# Editing a nanobody against fungal prefoldin subunit 6

The site on fungal prefoldin subunit 6 posed a mixed chemical problem. A binder had to satisfy the backbone hydrogen bonds of an exposed strand while covering nonpolar side chains on nearby helices, where they lay among charged glutamates.

Target sequence: MTYQSKLETISKNYQKTQDELFRMLEAQQKLNSQFQENKLVQKEFSILENEAIIYKLTGPILIKQKKSEAILNVKKRLEYIETEM

Starting nanobody (VHH) sequence: QVQLVESGGGLVQAGGSLRLSCAVSGRILSGALVGWFRQAPGKEREFVAGIRVDDGKTYVADSAKGRFTISRDNAKNSVYLQMDSLKPEDTALYYCAALNGPALPHYVSVDFFGYWGQGTQVTVSS

Predicted complex (target, then binder):
Amino acid sequence: MTYQSKLETISKNYQKTQDELFRMLEAQQKLNSQFQENKLVQKEFSILENEAIIYKLTGPILIKQKKSEAILNVKKRLEYIETEM
Amino acid sequence: QVQLVESGGGLVQAGGSLRLSCAVSGRILSGALVGWFRQAPGKEREFVAGIRVDDGKTYVADSAKGRFTISRDNAKNSVYLQMDSLKPEDTALYYCAALNGPALPHYVSVDFFGYWGQGTQVTVSS
């Protein structure tokens, strides 16, 4: 194994490690963003009446949900995100 | 201050079409949603279709999917609801409404709409 061949191998491995780190940071930033979004939703739901009707925006579709169901779903999503962080 | 004025309601036979218009005066904030709600006598007001002013992304209730299309004309500052294949159960007072702030991610409640029009009647006869 030549010096030049060894340097090429080290350089490729360094670049691979940097690419992996970048992907991990992006994943962590995405999780943090999702967490903040769900916290905001939870906060805004807290001021609604118990009988309030909520619509979930799933792709191009409006899906009607009761407040209690929507709150539970947001809570479960927050717990999941915290586990992955 | 935002004001909304609906027009285009009327009487139509089942299977027919109507186009509702919502003229918007004033500025709708970035990230806001403009939508159409309807209320039949004795029933709760329900969200039918919405459009985000930022990117034009649209949402339609499952009961109206494939039949109703929401669109906007930025030059006229107007939002439209094209209603096709109308059914008697579509009979209702239709309201244009707008959020008074940015939409929450993935969720919306009727209570978050701070601006409402006076409504336009749509009657679908069998």
């Amino acid at each position: 194994m030549t010096y030049q061949s060894k340097l090429e191998t080290i350089s490729k491995n360094y670049q691979k490690t940097q690419d992996e780190l970048f992907r991990m940071l992006e994943a962590q930033q995405k999780l943090n963003s999702q967490f903040q979004e769900n916290k905001l939703v939870q906060k805004e739901f807290s001021i609604l009446e118990n009988e309030a009707i909520i619509y979930k925006l799933t792709g191009p579709i409006l899906i009607k949900q009761k407040k209690s169901e929507a709150i539970l779903n947001v809570k479960k999503r927050l717990e999941y995100i915290e586990t992955e962080m | 201050q935002v004001q909304l004025v609906e027009s285009g309601g009327g009487l139509v036979q089942a299977g027919g079409s109507l186009r509702l218009s919502c003229a918007v005066s004033g500025r709708i904030l970035s990230g806001a949603l403009v939508g159409w709600f309807r209320q039949a006598p004795g029933k709760e007001r329900e969200f039918v279709a919405g459009i985000r002013v930022d990117d034009g992304k649209t949402y339609v209730a499952d009961s109206a999917k494939g039949r109703f299309t929401i669109s906007r004309d930025n030059a006229k500052n107007s939002v439209y609801l094209q209603m096709d294949s109308l059914k008697p159960e579509d009979t209702a007072l239709y309201y244009c409404a707008a959020l008074n702030g940015p939409a929450l991610p993935h969720y919306v409640s009727v209570d978050f709409f701070g601006y409402w029009g006076q409504g336009t009647q749509v009657t679908v006869s069998s």

All structures and outcomes reported here were predicted by a structural model and, though plausible, have not been verified by experiment. Numbering is sequential along each chain and follows no antibody scheme.

In the starting complex, binder Phe47, Tyr59, Val60 and Lys65, from the framework and CDR2, met the target's strands and their connecting loop. CDR3 residues between Leu104 and Phe112 paired with one strand and reached across to the helices. Each design was made from the best one so far, called the template.

## 1. Binder position 111

Changing aspartate 111 to alanine left computed binding about the same, and the template was kept. The aspartate had rested against target Leu48, which alanine only grazed, suggesting that this CDR3 contact contributed little.

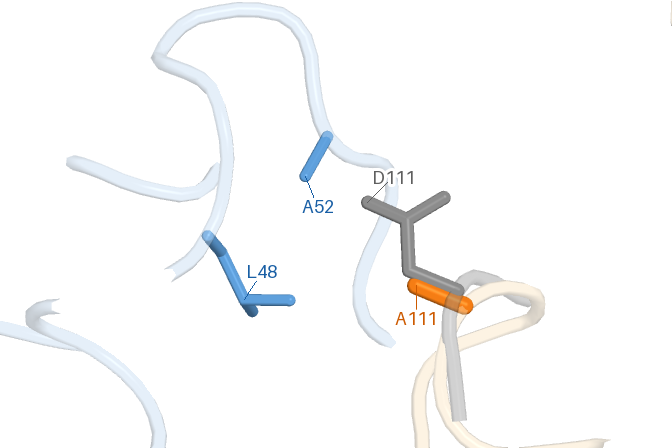
Aspartate 111 to alanine near target Leu48 and Ala52, with the old side chain gray, the new one orange and target residues blue. Here and below, any dashes link polar atoms that lie close in one sampled model; a bond that most other predictions lack is treated as absent in the text.

## 2. Binder positions 104 and 109

Leucine 104 to phenylalanine with serine 109 to arginine was predicted to be severely damaging. Leu104 had covered target Leu40, Val41 and Glu44, while Ser109 had touched target Leu48 and hydrogen-bonded to the Ile53 backbone. The variant could not be placed reliably. Either larger side chain may have crowded the interface.

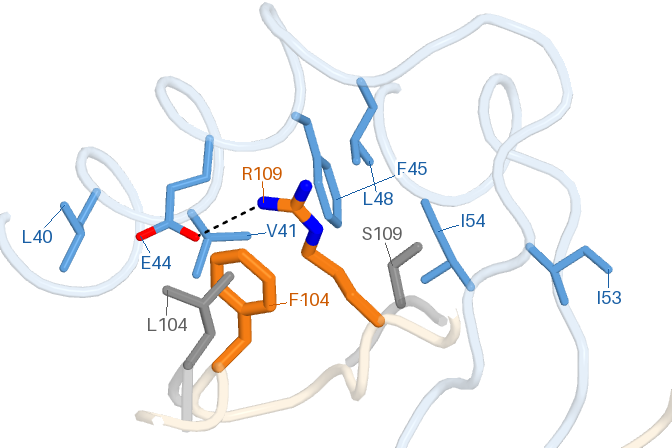
Leucine 104 to phenylalanine and serine 109 to arginine, with target Val41, Glu44, Leu48 and Ile53.

## 3. Binder positions 58 and 104

Threonine 58 to arginine with leucine 104 to asparagine was predicted to stabilize the complex, and this design became the template. In CDR2, Thr58 had skimmed target Pro60, and arginine likewise only brushed Gly59 and Pro60. Asn104 kept target Val41 but gave up the leucine's packing against Leu40 and Glu44. Elsewhere, binder His106 gained a hydrogen bond to target Glu37, and binder Val108 met target Leu57. A small amide may have let CDR3 settle better beside the acidic helix, although neither edit was tested alone.

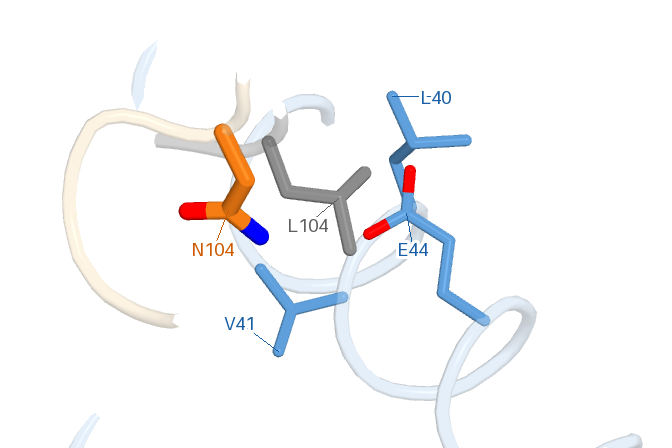
Leucine 104 to asparagine beside target Leu40, Val41 and Glu44.

## 4. Binder position 105

With proline 105 to leucine, the modelled interaction got weaker. Both residues lay against target Glu37, but the hydrogen bond from binder His106 to that glutamate disappeared. Binder Tyr59 also lost target Gly59 and Pro60, although binder Phe112 gained target Phe45. The rigid proline ring may have mattered for the shape of CDR3.

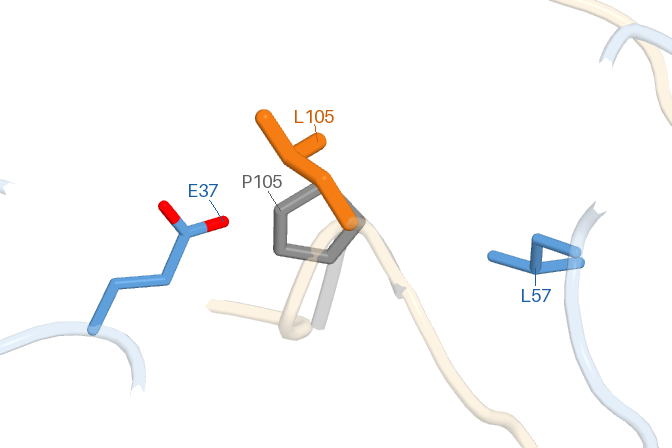
Proline 105 to leucine, with target Glu37 and Leu57.

## 5. Binder positions 105 and 112

Proline 105 to valine with phenylalanine 112 to asparagine was predicted to bind worse. Valine scarcely reached target Glu37, and Asn112 lost the ring's contacts with target Glu44 and Leu48. Binder Asn104 and Asp111 also came away from target Val41 and Leu48, respectively. Both a looser loop and the missing aromatic surface could have contributed.

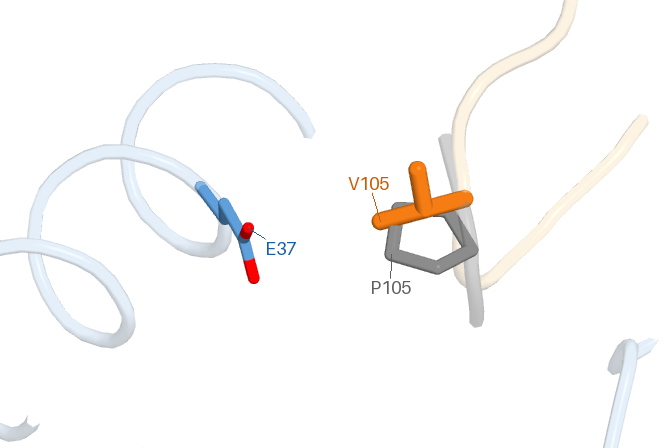
Proline 105 to valine next to target Glu37.

## 6. Binder position 108

Valine 108 to phenylalanine was predicted to destabilize the complex greatly. Valine had paired its backbone with that of target Tyr55 and leaned on Leu57, whereas the variant had no dependable binding geometry. A compact, branched residue that favors strands probably suited this position better than a bulky ring.

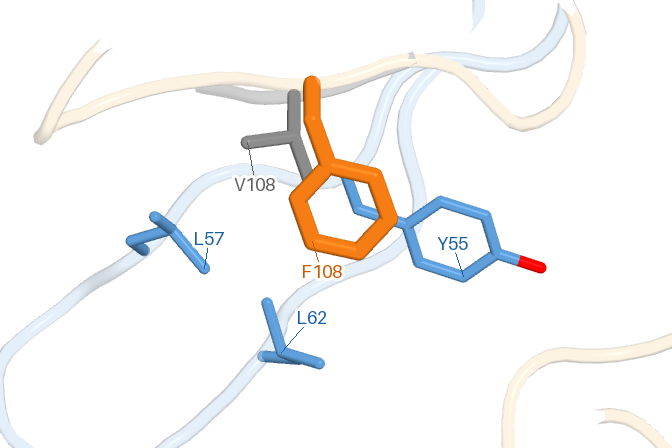
Valine 108 to phenylalanine among target Tyr55, Leu57 and Leu62.

## 7. Binder position 106

Histidine 106 to tyrosine was predicted to be advantageous and was carried into the template. Tyrosine preserved the hydrogen bond to target Glu37 and the backbone pairing with Leu57, and added packing against Glu37, Asn38 and Arg77. The longer aromatic side chain apparently filled this polar recess more fully, outweighing a lost contact between binder Val108 and target Leu57.

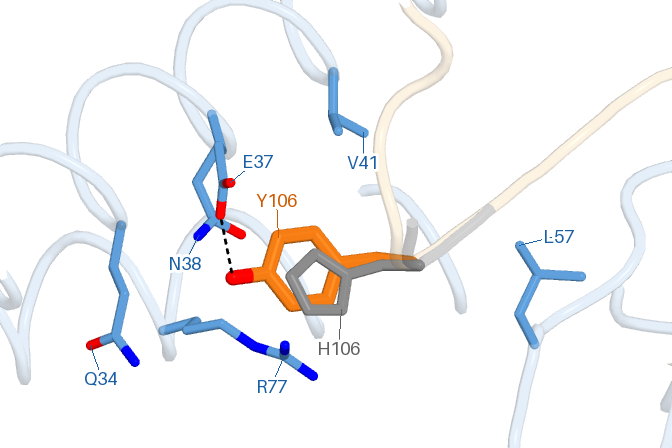
Histidine 106 to tyrosine, with target Glu37, Asn38, Leu57 and Arg77.

## 8. Binder positions 106 and 111

When tyrosine 106 to phenylalanine was combined with aspartate 111 to alanine, computed binding went down. Phe106 still touched target Glu37 and paired with Leu57, but lost the Glu37 hydrogen bond and the Asn38 and Arg77 contacts. Ala111 made only glancing contact with target Leu48. The alanine had been tolerated in design 1, but on a different template, so the cost could not be assigned to one edit.

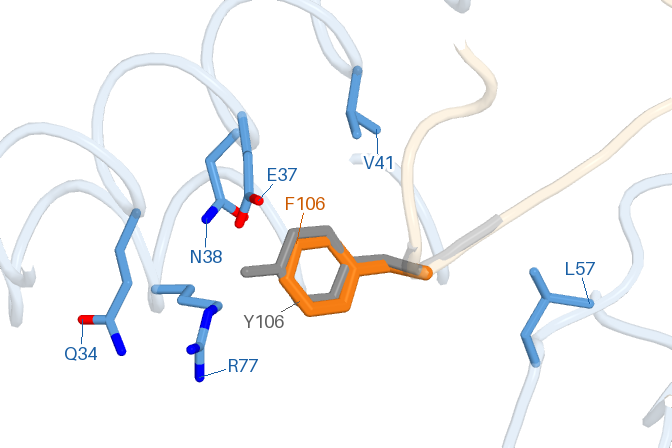
Tyrosine 106 to phenylalanine beside target Glu37, Asn38 and Arg77.

## 9. Binder positions 59 and 107

The design with tyrosine 59 to isoleucine and tyrosine 107 to isoleucine was predicted to bind far worse. Tyr59 had spread over target Leu57, Gly59, Pro60 and Leu62. Tyr107 had occupied a largely nonpolar pocket formed by target Phe45, Ile54, Lys56, Ala70 and Val74. No convincing complex emerged, perhaps because isoleucine lacked the reach and flat face of a ring at one or both sites.

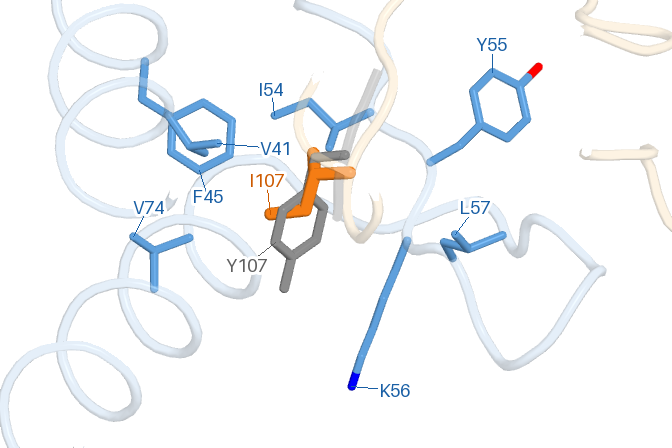
Tyrosine 107 to isoleucine among target Phe45, Ile54, Lys56 and Val74.

## 10. Binder positions 101 and 112

With glycine 101 to tryptophan and phenylalanine 112 to tyrosine, the modelled interaction got stronger, and both edits entered the template. Gly101 had made no lasting contact, and tryptophan only brushed target Glu44 and Ile47. Tyr112 retained target Glu44 and Leu48 but not Phe45. These small shifts did not explain the gain or show which edit produced it.

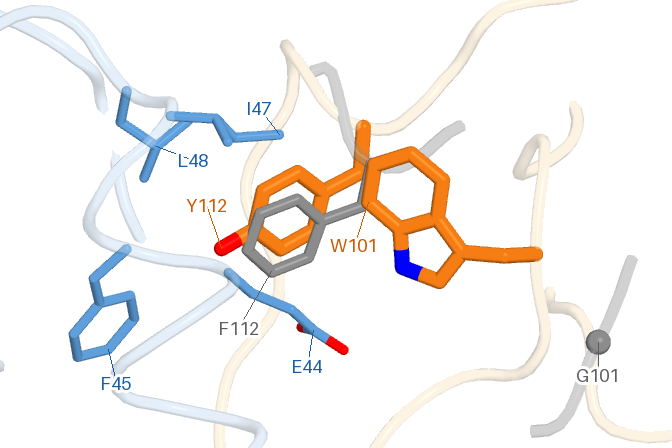
Glycine 101 to tryptophan and phenylalanine 112 to tyrosine, with target Glu44, Phe45, Ile47 and Leu48.

## 11. Binder position 104

Asparagine 104 to serine was predicted to be damaging. In this template, the asparagine touched target Val41 and hydrogen-bonded to Glu44. Serine kept only the Val41 contact, probably because it was too short to reach the carboxylate.

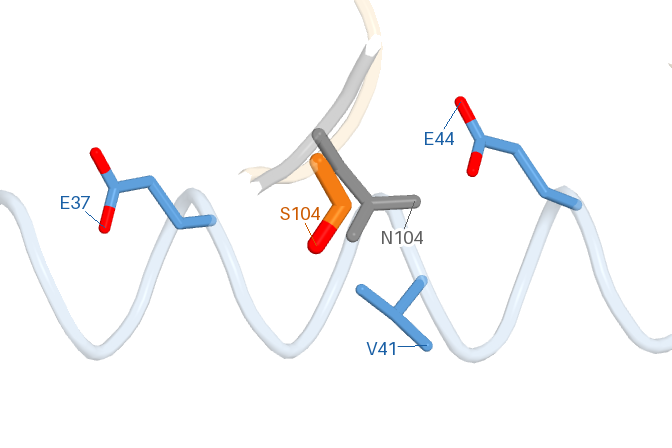
Asparagine 104 to serine near target Glu37, Val41 and Glu44.

## 12. Binder positions 106 and 111

After tyrosine 106 to phenylalanine and aspartate 111 to leucine, computed binding went down sharply. Phe106 met target Asn38 and Arg77 and still paired with Leu57, but no longer engaged Glu37. Leu111 lay against target Leu48, as aspartate had. A nonpolar residue may have been unfavorable there, but the contacts did not account for so large a loss.

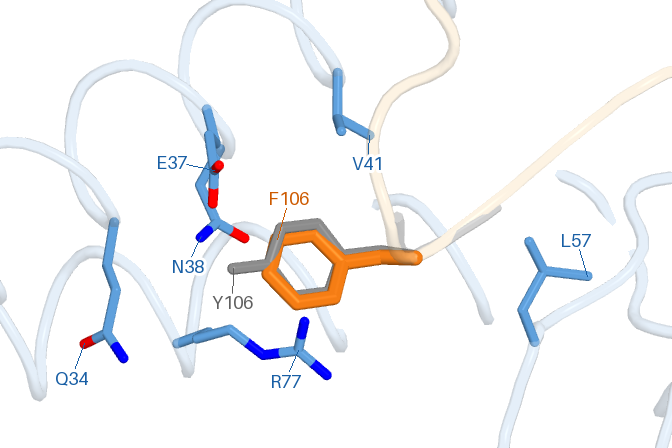
Tyrosine 106 to phenylalanine, with target Glu37, Asn38, Leu57 and Arg77.

## 13. Binder positions 108 and 111

Valine 108 to phenylalanine with aspartate 111 to glutamate was predicted to destabilize the complex severely. Phe108 kept the backbone bond to target Tyr55 and added packing against Tyr55, Leu57 and Leu62, while Glu111 retained target Leu48. However, binder Tyr59 lost target Pro60. Taken with design 6, this suggested that the ring made its new contacts at the expense of the surrounding fit.

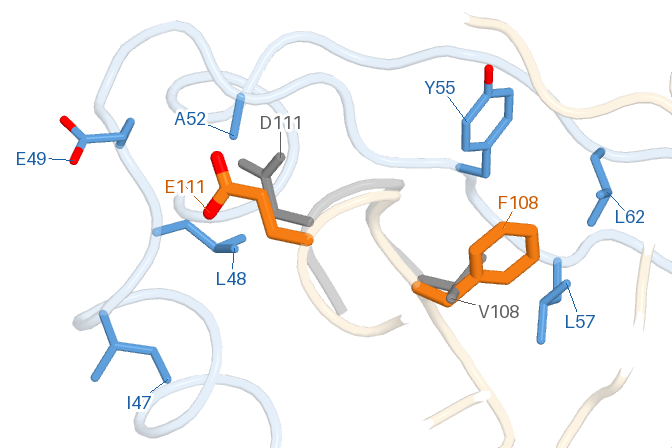
Valine 108 to phenylalanine and aspartate 111 to glutamate, with target Leu48, Tyr55, Leu57 and Leu62.

## 14. Binder positions 58 and 104

Arginine 58 to glutamine with asparagine 104 to leucine made the modelled interaction much weaker. Arg58 had only skimmed target Pro60, whereas Asn104 had touched target Val41 and bonded to Glu44. The variant's placement was uncertain. Leucine's inability to form that hydrogen bond offered an explanation consistent with designs 3 and 11, though losing the arginine's charge may also have mattered.

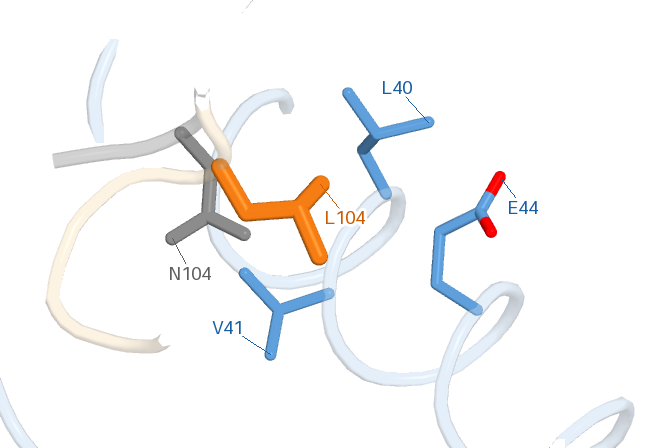
Asparagine 104 to leucine beside target Leu40, Val41 and Glu44.

## 15. Binder positions 106 and 107

Tyrosine 106 to methionine with tyrosine 107 to tryptophan was predicted to be highly damaging, and the model found no trustworthy arrangement. Methionine had no hydroxyl to offer target Glu37, and tryptophan may have been too wide for the pocket between target Phe45, Ile54 and Val74.

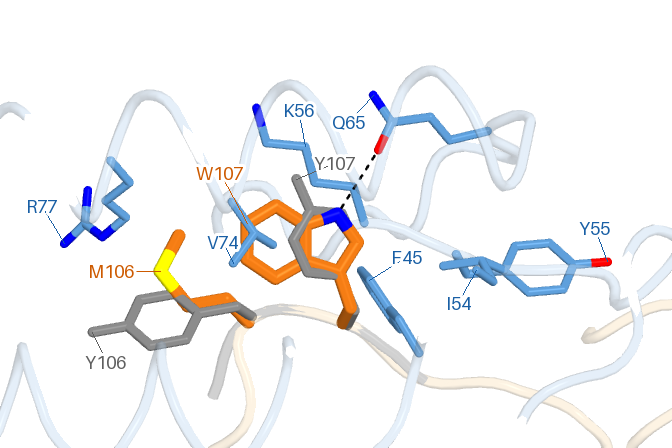
Tyrosine 106 to methionine and tyrosine 107 to tryptophan, with target Phe45, Ile54, Val74 and Arg77.

## 16. Binder positions 108 and 109

With valine 108 to serine and serine 109 to tyrosine, computed binding fell steeply. The original residues had hydrogen-bonded to the target backbone at Tyr55 and Ile53, and their replacements could not be positioned with confidence. Serine may have supported the strand pairing less well than valine, or tyrosine may have lacked room beside target Leu48.

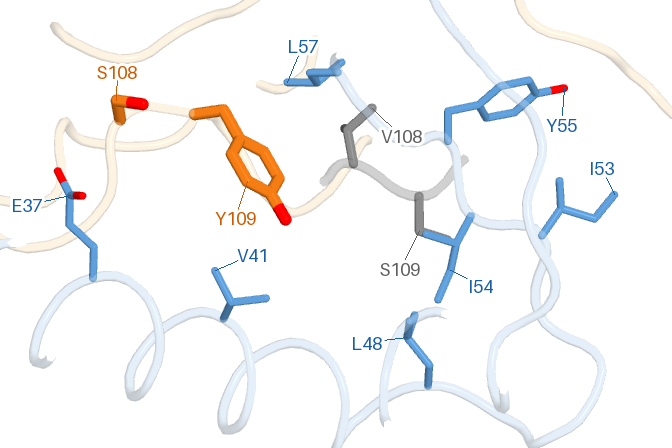
Valine 108 to serine and serine 109 to tyrosine, overlaid on the template's pose, with target Leu48, Ile53 and Tyr55.

## 17. Binder positions 106 and 109

Tyrosine 106 to asparagine with serine 109 to glutamine was predicted to bind much worse, leaving the new contacts unresolved. Asparagine removed the ring that had lain against target Glu37 and Arg77, while glutamine lengthened the side chain beside target Leu48 and Ile53. As in designs 2 and 16, crowding at position 109 was plausible but could not be separated from the accompanying edit.

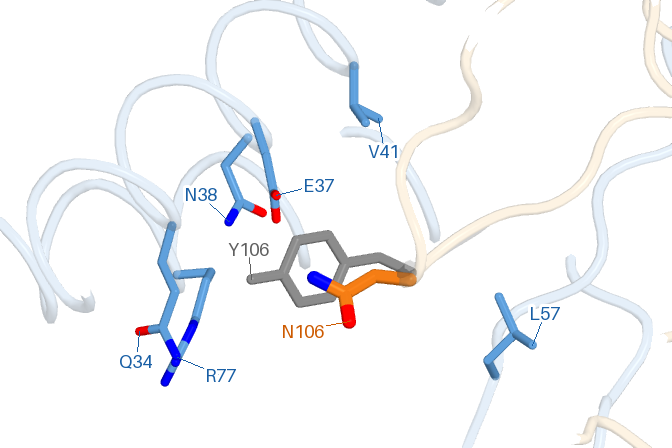
Tyrosine 106 to asparagine near target Glu37, Asn38 and Arg77.

## 18. Binder position 106

Tyrosine 106 to phenylalanine alone was predicted to be tolerated, with no clear gain or loss, so the template kept tyrosine. Phenylalanine retained target Arg77 and the Leu57 backbone pairing, but both it and binder Pro105 lost target Glu37. Binder Trp101 meanwhile settled against target Ile47. The hydroxyl thus appeared dispensable, implying that the losses in designs 8 and 12 involved the Asp111 edits, alone or in combination with Phe106.

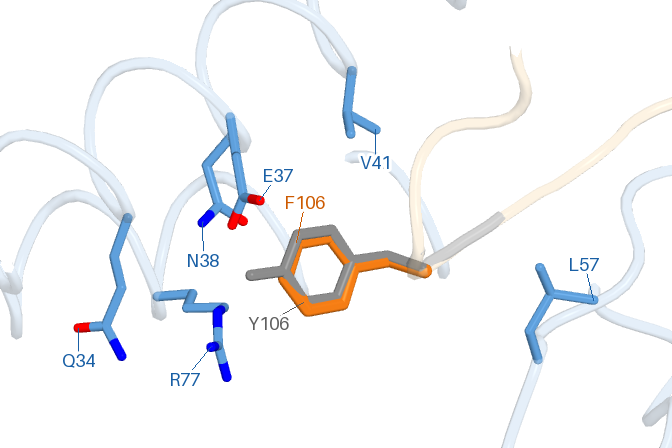
Tyrosine 106 to phenylalanine among target Glu37, Leu57 and Arg77.

## 19. Binder positions 54 and 112

Aspartate 54 to serine with tyrosine 112 to methionine was predicted to destabilize the complex greatly. Neither residue at CDR2 position 54 made sustained contact. Met112 lost target Leu48 and only grazed Glu44. Although binder Trp101 gained target Leu40 and Glu44, binder Asn104 released target Val41 and Glu44, and binder Pro105 left target Glu37. Removing the ring may have shifted CDR3, but an indirect effect of Ser54 remained possible.

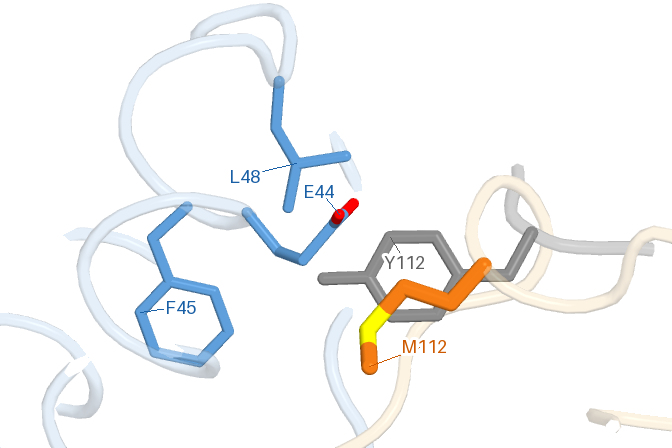
Tyrosine 112 to methionine beside target Glu44, Phe45 and Leu48.

## The best design and what the target favors

Design 10 was the best overall. It carried threonine 58 to arginine, glycine 101 to tryptophan, leucine 104 to asparagine, histidine 106 to tyrosine and phenylalanine 112 to tyrosine. It was predicted to bind far better than the starting nanobody, with moderate confidence in the modelled interface.

Final sequence: QVQLVESGGGLVQAGGSLRLSCAVSGRILSGALVGWFRQAPGKEREFVAGIRVDDGKRYVADSAKGRFTISRDNAKNSVYLQMDSLKPEDTALYYCAALNWPANPYYVSVDYFGYWGQGTQVTVSS

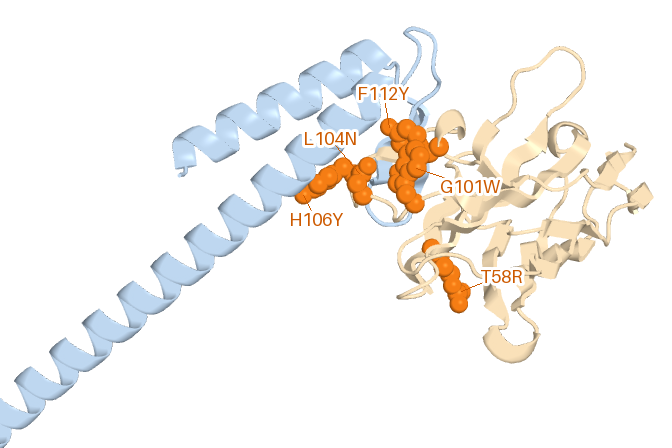
The whole final complex, with the target pale blue, the binder pale orange and side chains that differ from the start as orange spheres.

The predictions favored a binder anchored by backbone hydrogen bonds: Phe47 and Val108 to target Tyr55, Val60 to target Pro60 and Leu62, and Tyr106 to target Leu57. Aromatic side chains covered the surrounding surface. Tyrosine or phenylalanine suited binder position 106, beside target Arg77. Paired edits also supported, less directly, keeping Tyr59 over the target loop, Tyr107 in the nonpolar pocket and a ring at position 112 against target Leu48. Along the acidic helix, the model preferred proline at 105 and an asparagine at 104 able to hydrogen-bond to target Glu44.

The predictions argued against phenylalanine in place of the compact Val108, even when it added contacts, and more tentatively against enlarging Ser109. They also favored keeping Asp111, which tolerated alanine in the starting design but fared poorly whenever it was replaced alongside another CDR3 edit.